# Substitutions in an antibody Fv directed at a STAS domain protein

The target was a STAS domain-containing protein from Alphaproteobacteria. The modelled site comprised a largely helical surface and an adjacent loop.

Target sequence: MAEAADSRIVALPAIVDLDALDFVRDGLIEAVELGAVRVDASQVERVSTNALFMLVSAAETAKRNSVGFEISGASAPIKAAIDRLGLAHAFSGLMKG

Starting Fv: VH: EVQLVESGGGLVQPGGSLRLSCAASEFTLSNYVMSWVRQAPGKGLEWVSVIRFDSSTDYADSVKGRFTISRDNSKNTLYLQMNSLRAEDTGVYYCARSDDYGFAYWGQGTLVTVSS VL: DIQMTQSPSSLSASVGDRVTITCQASQDISRFLNWYQQKPGKAPKLLIFDASNLQTGVPSRFSASGSGTDFTFTISSLQPEDIATYYCHQDYGRTWTFGQGTRLEIK

Computed backbone of the complex, before any changes:
Amino acid sequence: MAEAADSRIVALPAIVDLDALDFVRDGLIEAVELGAVRVDASQVERVSTNALFMLVSAAETAKRNSVGFEISGASAPIKAAIDRLGLAHAFSGLMKG
Amino acid sequence: EVQLVESGGGLVQPGGSLRLSCAASEFTLSNYVMSWVRQAPGKGLEWVSVIRFDSSTDYADSVKGRFTISRDNSKNTLYLQMNSLRAEDTGVYYCARSDDYGFAYWGQGTLVTVSS
Amino acid sequence: DIQMTQSPSSLSASVGDRVTITCQASQDISRFLNWYQQKPGKAPKLLIFDASNLQTGVPSRFSASGSGTDFTFTISSLQPEDIATYYCHQDYGRTWTFGQGTRLEIK
């Protein structure tokens, strides 16, 4: 019975741009349907603004469907990109370790 | 095409105030991180200020407490309010847009001269 | 504040030469380093962003590399139209800084 509550891990690549978003987006859609989403951001070296907006949009979709959503292992580069753009509030409560 | 047009520069005495404007066209200004960058005559570039998506702001130490960056989304215009002006504030002031990284779009600049 | 130290301050080279400019950050800035070209009386032009990515429309003779604290900008074969001042710029922290610039001349 615990299997139905297992999170789906979506691993972000080192370079997260629009081309990478198609693969990541498909993974996020599937993960939301399975009941919980965990985004592994530990390998990120660069992230586009549009990729960050997609992550916020995915978290909002998960919330509307009562699905857990968290970002784990966020690297220093992705944290810096979030801060540099003024998106810290939008990611508030999503970031774990 | 994306355009940034600065205005409001001019001659002002030390201790005076000036407000610079940057009119943006072909994009919605609030969807981008916007900055002011200045250049004193014959000198290098100096970043001055930024306003971010959440309206948070930061300033170079040389202007902190004297300058205020803001925007008016209904006019699609960025502002720099400059108070307590000093001779070292003389220069060309550029409005710049960040997409992901760096400043890909710049205005033509507006000249501010602070002199007795 | 993150300080950016550019070397050299000025440089004279011949057409066809390989030109190298360096930029050193006072702390680790990952890949958050950009390069600009500025000609007299003009606004700066972004050449390279995020340490090594060539901006659209920029000739391939321009390249750059580096991460952390040490960054290098290269013109592989100098052309007459490359006379300009070149700047590095960090956009890692909450406040940003430019290097002092490198004036490039053709001898």

Numbering is sequential along each chain; binder residues are marked heavy or light. Initially, heavy CDR2 lay against target Arg84 to Leu87 and heavy CDR3 against target Arg46 to Thr49, while the light chain met target Arg46, Pro77, Ala80, Ala81 and Arg84. All structures and binding changes were computed predictions, not measurements.

(1) Introduced into the starting design, light tyrosine 92 to glutamine conserved the predicted affinity. Packing on target Ala80 was lost, while light Arg94 gained a possibly compensating salt bridge to target Asp83. The starting design remained the reference, meaning the best design so far.

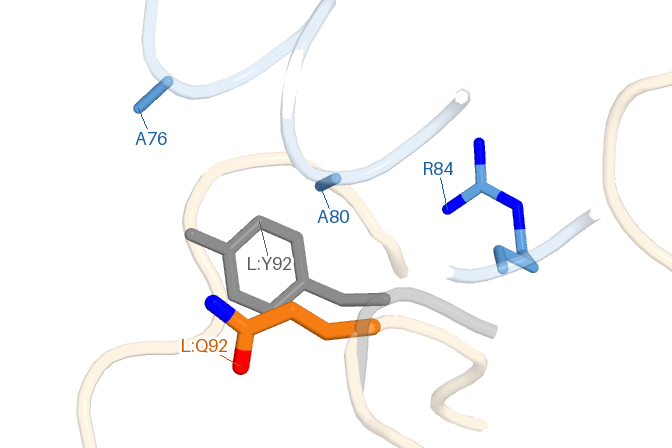
Light tyrosine 92 to glutamine near target Ala76, Ala80 and Arg84, with the old side chain gray, the new one orange and target residues blue. The close-ups each come from a single predicted structure, whose polar contacts are dashed; the text follows the consensus of the predictions, so the two can differ.

(2) Following light serine 30 to proline, predicted affinity increased. Serine had only grazed target Pro77 and proline made no consistent contact, so the contacts did not explain the gain. This variant became the reference.

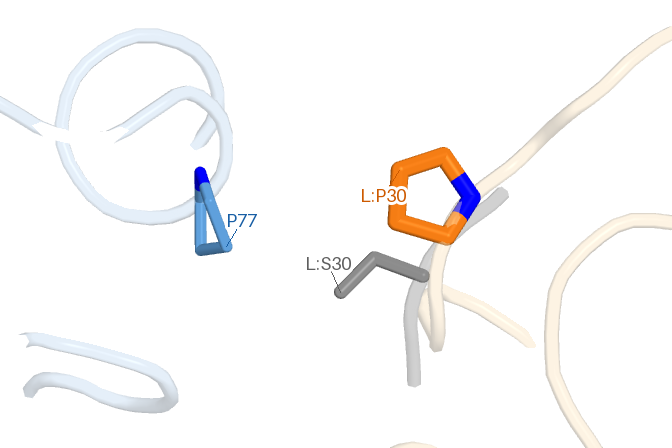
Light serine 30 to proline near target Pro77.

(3) Heavy arginine 52 to glycine, phenylalanine 53 to aspartate and aspartate 99 to alanine were predicted to make the binder stick far less tightly. No reliable pose emerged. Heavy Arg52 had hydrogen-bonded to the target Arg84 backbone, and heavy Phe53 had rested against target Thr49, Phe53, Leu85 and Leu87, a mostly hydrophobic patch probably unsuited to a carboxylate.

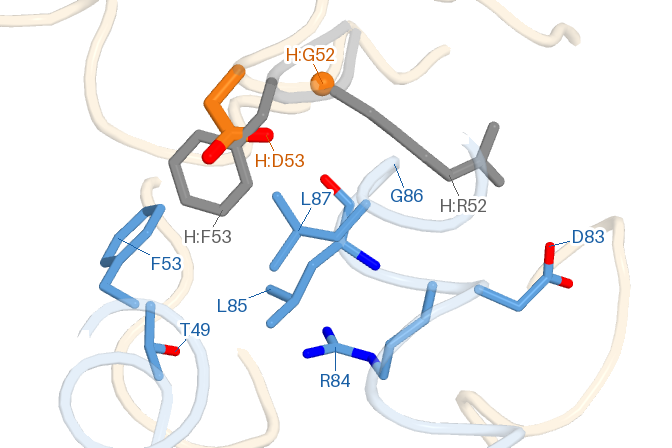
Heavy arginine 52 to glycine and phenylalanine 53 to aspartate, overlaid on the reference pose near target Phe53 and Arg84 to Leu87.

(4) The complex bearing heavy arginine 52 to leucine, heavy phenylalanine 53 to leucine and light aspartate 91 to arginine was predicted to be far looser. Its geometry was uncertain. Light Asp91 had formed a salt bridge with target Arg84, so charge repulsion was one plausible cause.

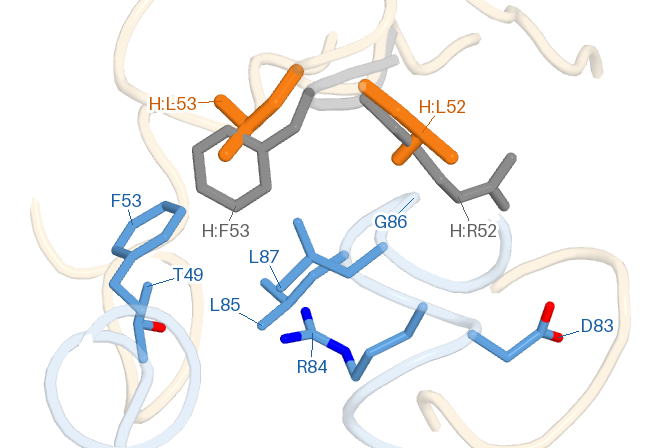
Heavy arginine 52 and phenylalanine 53, each to leucine, overlaid on the reference pose near target Phe53 and Arg84 to Leu87.

(5) Introduced together, heavy arginine 52 to lysine, light arginine 31 to tyrosine and light arginine 94 to glutamine improved the predicted affinity. Light Tyr31 packed against target Glu45 and Arg46, where arginine had made no lasting contact. Heavy Lys52 hydrogen-bonded to the backbone of target Asp83 instead of Arg84, and light Gln94 had no consistent partner. Individual contributions were unresolved, and all three substitutions passed into the new reference.

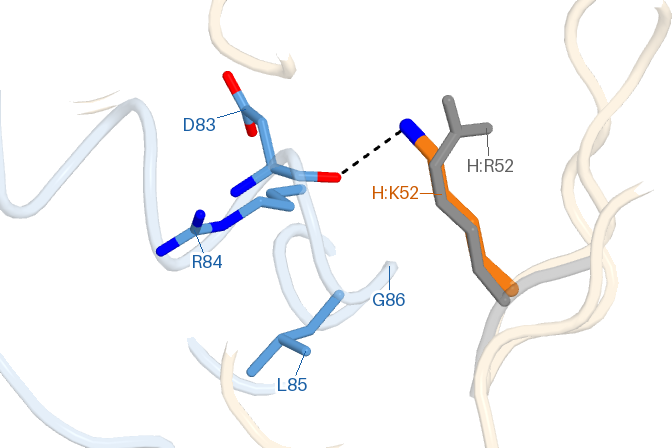
Heavy arginine 52 to lysine near target Asp83 to Gly86.

(6) Following light proline 30 to serine, predicted affinity increased. Proline, which by now rested on target Pro77, gave way to a serine that merely brushed target Glu45 and Pro77. The contacts did not explain why undoing variant 2 helped, although the preference may have depended on the new neighbour, light Tyr31. This variant became the reference.

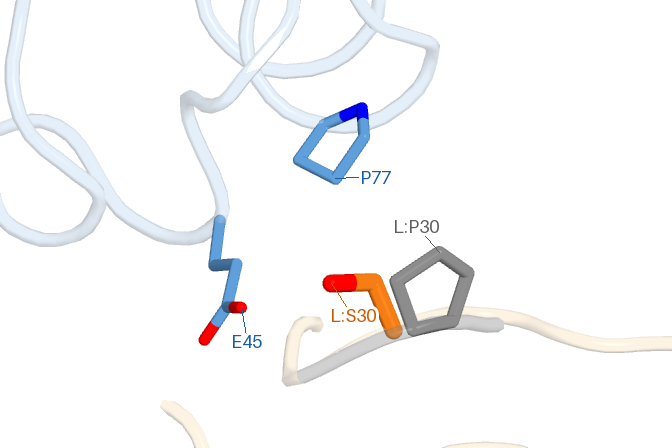
Light proline 30 to serine near target Glu45 and Pro77.

(7) Heavy aspartate 100 to glutamine was predicted to make the binder stick less tightly. Aspartate had packed against target Thr49, whereas glutamine met target Pro77, Ala80 and Ala81 in a different pose. The short acidic side chain may have helped set the binder's orientation.

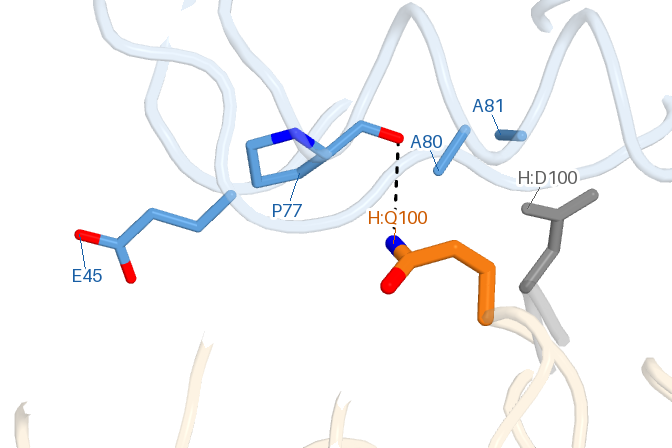
Heavy aspartate 100 to glutamine near target Pro77, Ala80 and Ala81, with the reference overlaid on the variant's pose.

(8) The complex bearing heavy lysine 52 to arginine, heavy aspartate 100 to serine and light tyrosine 92 to isoleucine was predicted to be far looser. The replaced residues had contacted target Asp83 to Gly86, Thr49 and Ala80, respectively. The variant could not be placed reliably, leaving the cause unresolved.

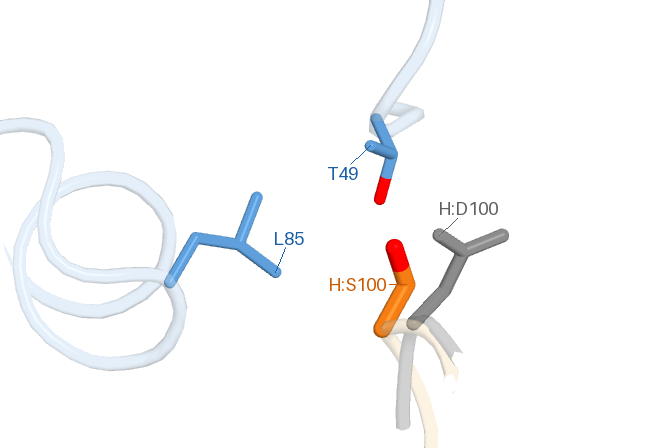
Heavy aspartate 100 to serine, overlaid on the reference pose near target Thr49 and Leu85.

(9) Introduced into the heavy chain, valine 33 to isoleucine, phenylalanine 53 to leucine and aspartate 54 to glutamate conserved the predicted affinity. Heavy Ile33 and Leu53 kept hydrophobic contact with target Leu85 and Leu87, respectively, and the longer heavy Glu54 hydrogen-bonded to the backbone of target His89 and Ala90. Similar chemistry apparently sufficed, but the reference was unchanged.

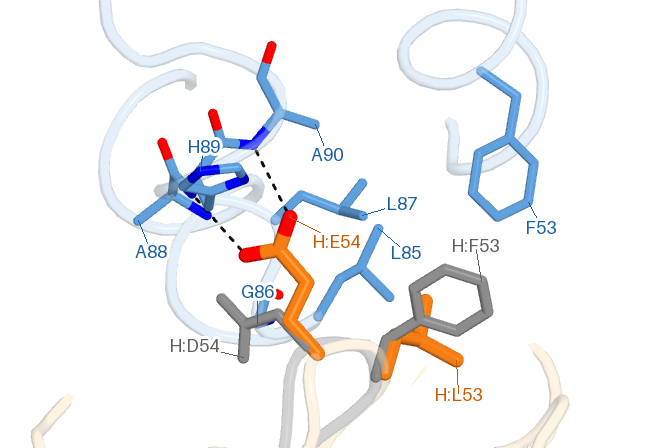
Heavy phenylalanine 53 to leucine and aspartate 54 to glutamate near target Phe53 and Leu85 to Ala90.

(10) Following heavy aspartate 100 to lysine, predicted affinity decreased sharply. The pose shifted, and lysine formed a salt bridge with target Glu33 and touched target Asn65 instead of Thr49. As in variant 7, replacing this aspartate appeared to unsettle the binding mode.

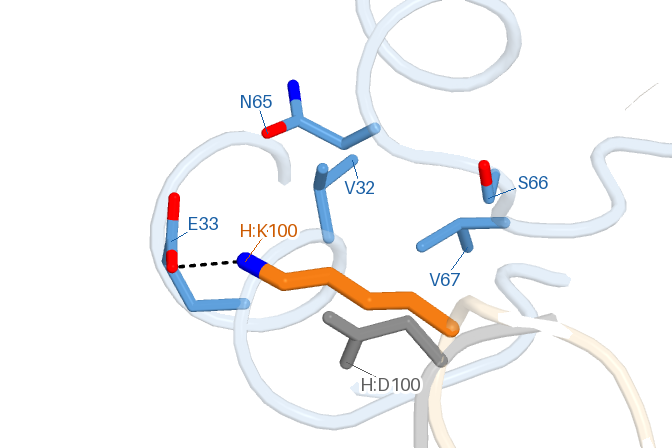
Heavy aspartate 100 to lysine near target Glu33 and Asn65, with the reference overlaid on the variant's pose.

(11) Heavy phenylalanine 53 to leucine, light tyrosine 31 to arginine and light phenylalanine 32 to threonine were predicted to make the binder stick far less tightly. Light Arg31 lost target Arg46 and Val47, light Thr32 only grazed target Arg84, and light Asp50 and Asp91 lost their salt bridges to that arginine. Heavy Leu53 packed as in variant 9, which pointed to the light-chain changes.

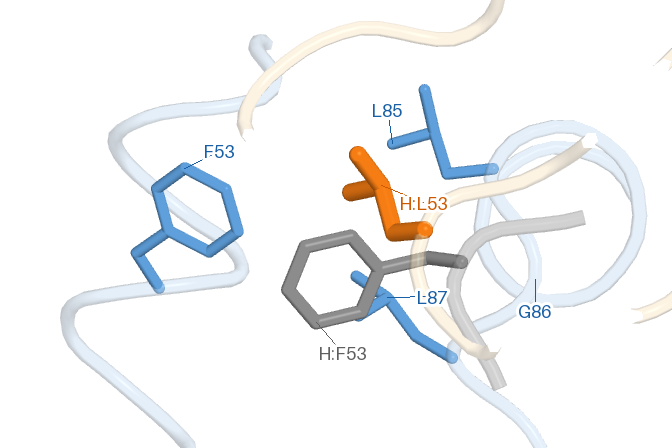
Heavy phenylalanine 53 to leucine near target Phe53, Leu85 and Leu87.

(12) The complex bearing heavy lysine 52 to arginine, light tyrosine 31 to arginine and light glutamine 55 to histidine was predicted to be far looser. Heavy Arg52 still hydrogen-bonded to the target backbone, and light position 55 stayed out of regular contact. Loss of the light Tyr31 contacts with target Arg46 and Val47 was the likeliest explanation.

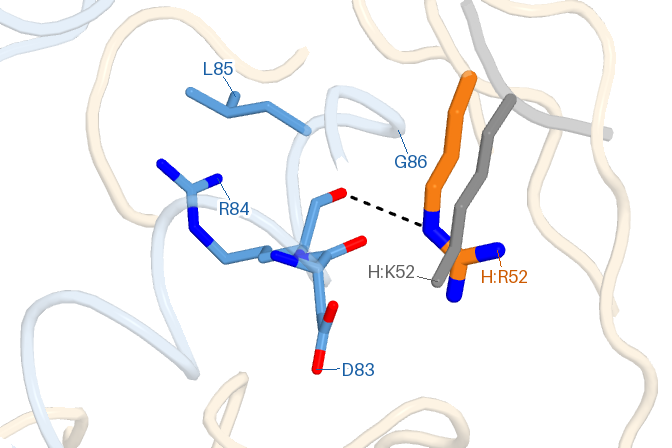
Heavy lysine 52 to arginine near target Asp83 to Gly86.

(13) Introduced into the light chain, serine 30 to aspartate, tyrosine 31 to phenylalanine and serine 52 to glycine severely compromised the predicted affinity. Light Phe31 still packed against target Arg46 but lacked the hydroxyl to bond with the target Val47 backbone. Added charge near target Glu45, or glycine's flexibility, could also have contributed.

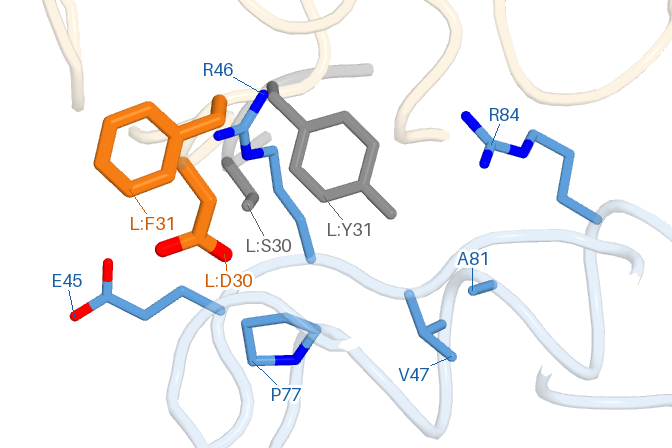
Light serine 30 to aspartate and tyrosine 31 to phenylalanine near target Glu45 to Val47 and Pro77.

(14) Following light aspartate 91 to proline, predicted affinity decreased sharply. Packing against target Arg84 persisted, but the salt bridge disappeared. This suggested that the charge pair mattered, although proline may also have strained the loop.

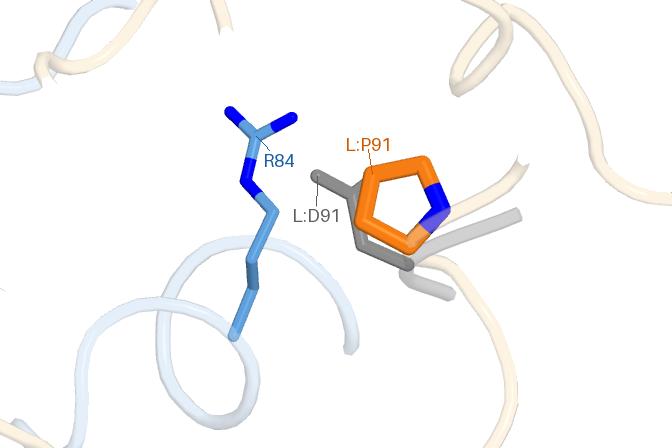
Light aspartate 91 to proline near target Arg84.

(15) Light tyrosine 31 to arginine, alone, was predicted to make the binder stick far less tightly. Packing on target Arg46 and the hydrogen bond to target Val47 were lost, as was the salt bridge from light Asp50 to target Arg84. A cation was probably ill suited beside target Arg46, and this substitution could have accounted for much of the loss in variants 11 and 12.

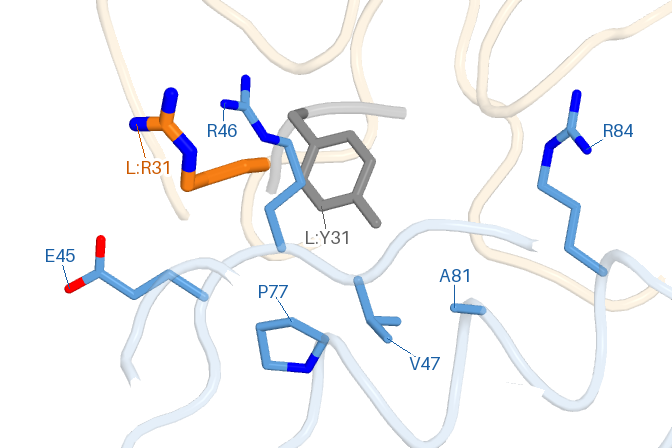
Light tyrosine 31 to arginine near target Glu45 to Val47 and Arg84.

(16) The complex bearing light tyrosine 92 to phenylalanine was predicted to be about as tight as the reference, which was retained. Both rings lay against target Ala80, so this hydroxyl appeared dispensable.

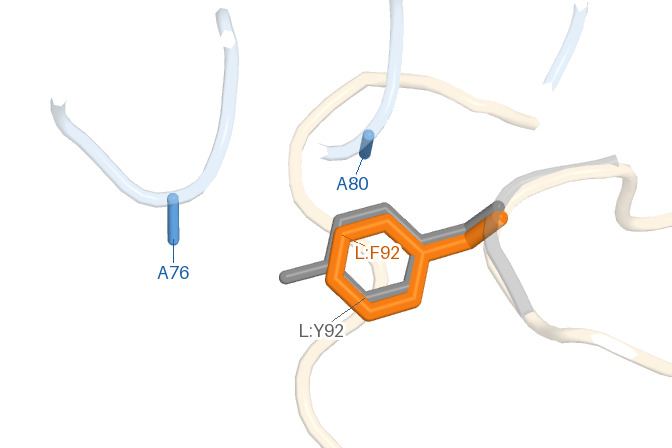
Light tyrosine 92 to phenylalanine near target Ala76 and Ala80.

(17) Introduced into the light chain, phenylalanine 32 to tyrosine, aspartate 91 to asparagine and tyrosine 92 to tryptophan severely compromised the predicted affinity. No dependable pose was found. Asparagine removed a charge that had paired with target Arg84, and the larger aromatics may have crowded the target helix around Ala80.

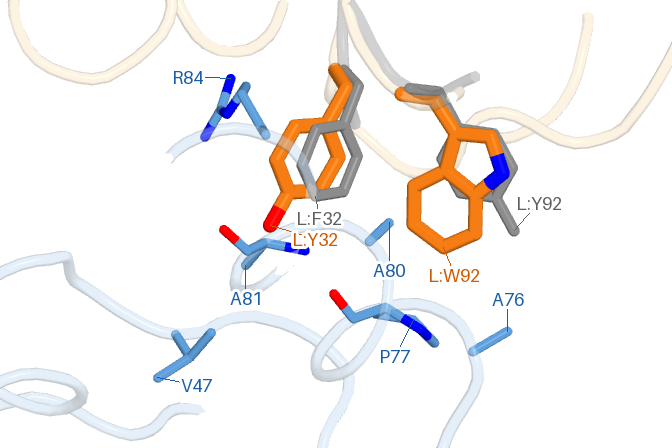
Light phenylalanine 32 to tyrosine and tyrosine 92 to tryptophan, overlaid on the reference pose near target Ala80, Ala81 and Arg84.

(18) Following light phenylalanine 32 to glutamate, aspartate 50 to glutamine and tryptophan 96 to aspartate, predicted affinity decreased sharply. Target Arg84 gained a salt bridge from light Glu32 but lost those from light Asp50 and Asp91, along with its aromatic packing partners. New acidic groups apparently could not replace that arrangement.

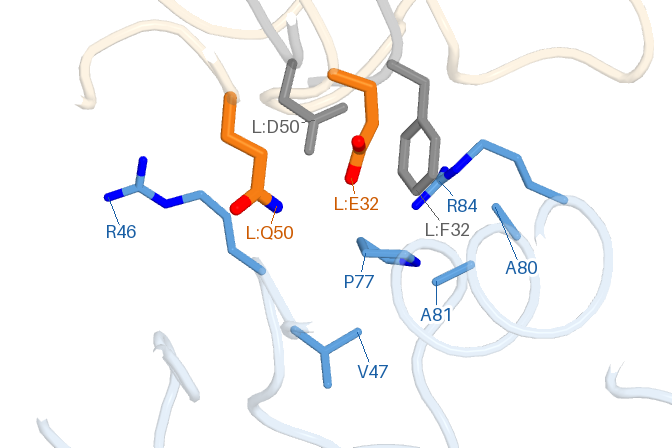
Light phenylalanine 32 to glutamate and aspartate 50 to glutamine near target Arg46, Ala80, Ala81 and Arg84.

The best design overall was variant 6, which differed from the start by heavy arginine 52 to lysine, light arginine 31 to tyrosine and light arginine 94 to glutamine. Its predicted binding was far better than that of the starting design, and its interface was modelled with moderate confidence.

Final Fv: VH: EVQLVESGGGLVQPGGSLRLSCAASEFTLSNYVMSWVRQAPGKGLEWVSVIKFDSSTDYADSVKGRFTISRDNSKNTLYLQMNSLRAEDTGVYYCARSDDYGFAYWGQGTLVTVSS VL: DIQMTQSPSSLSASVGDRVTITCQASQDISYFLNWYQQKPGKAPKLLIFDASNLQTGVPSRFSASGSGTDFTFTISSLQPEDIATYYCHQDYGQTWTFGQGTRLEIK

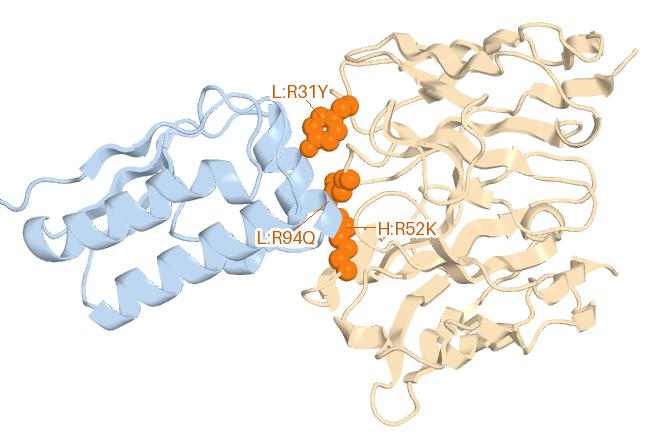
The final complex, with the target pale blue, the binder pale orange and side chains differing from the start as orange spheres.

Overall, the predictions favored surrounding target Arg84 with both acids (light Asp50 and Asp91) and aromatic rings (light Phe32 and Trp96), and placing tyrosine at light 31 to pack on target Arg46 and hydrogen-bond to the Val47 backbone. In the heavy chain they favored Asp100 beside target Thr49 and hydrophobic residues at 33 and 53 against target Leu85 and Leu87. Heavy Lys52 and either acid at heavy 54 engaged the nearby target backbone, although neither position was tested alone. Light 92 tolerated phenylalanine or glutamine, and the preference at light 30 depended on context. The predictions disfavored arginine at light 31, glutamine or lysine at heavy 100, replacement of light Asp91, and combinations that stripped the aromatic rings from around target Arg84.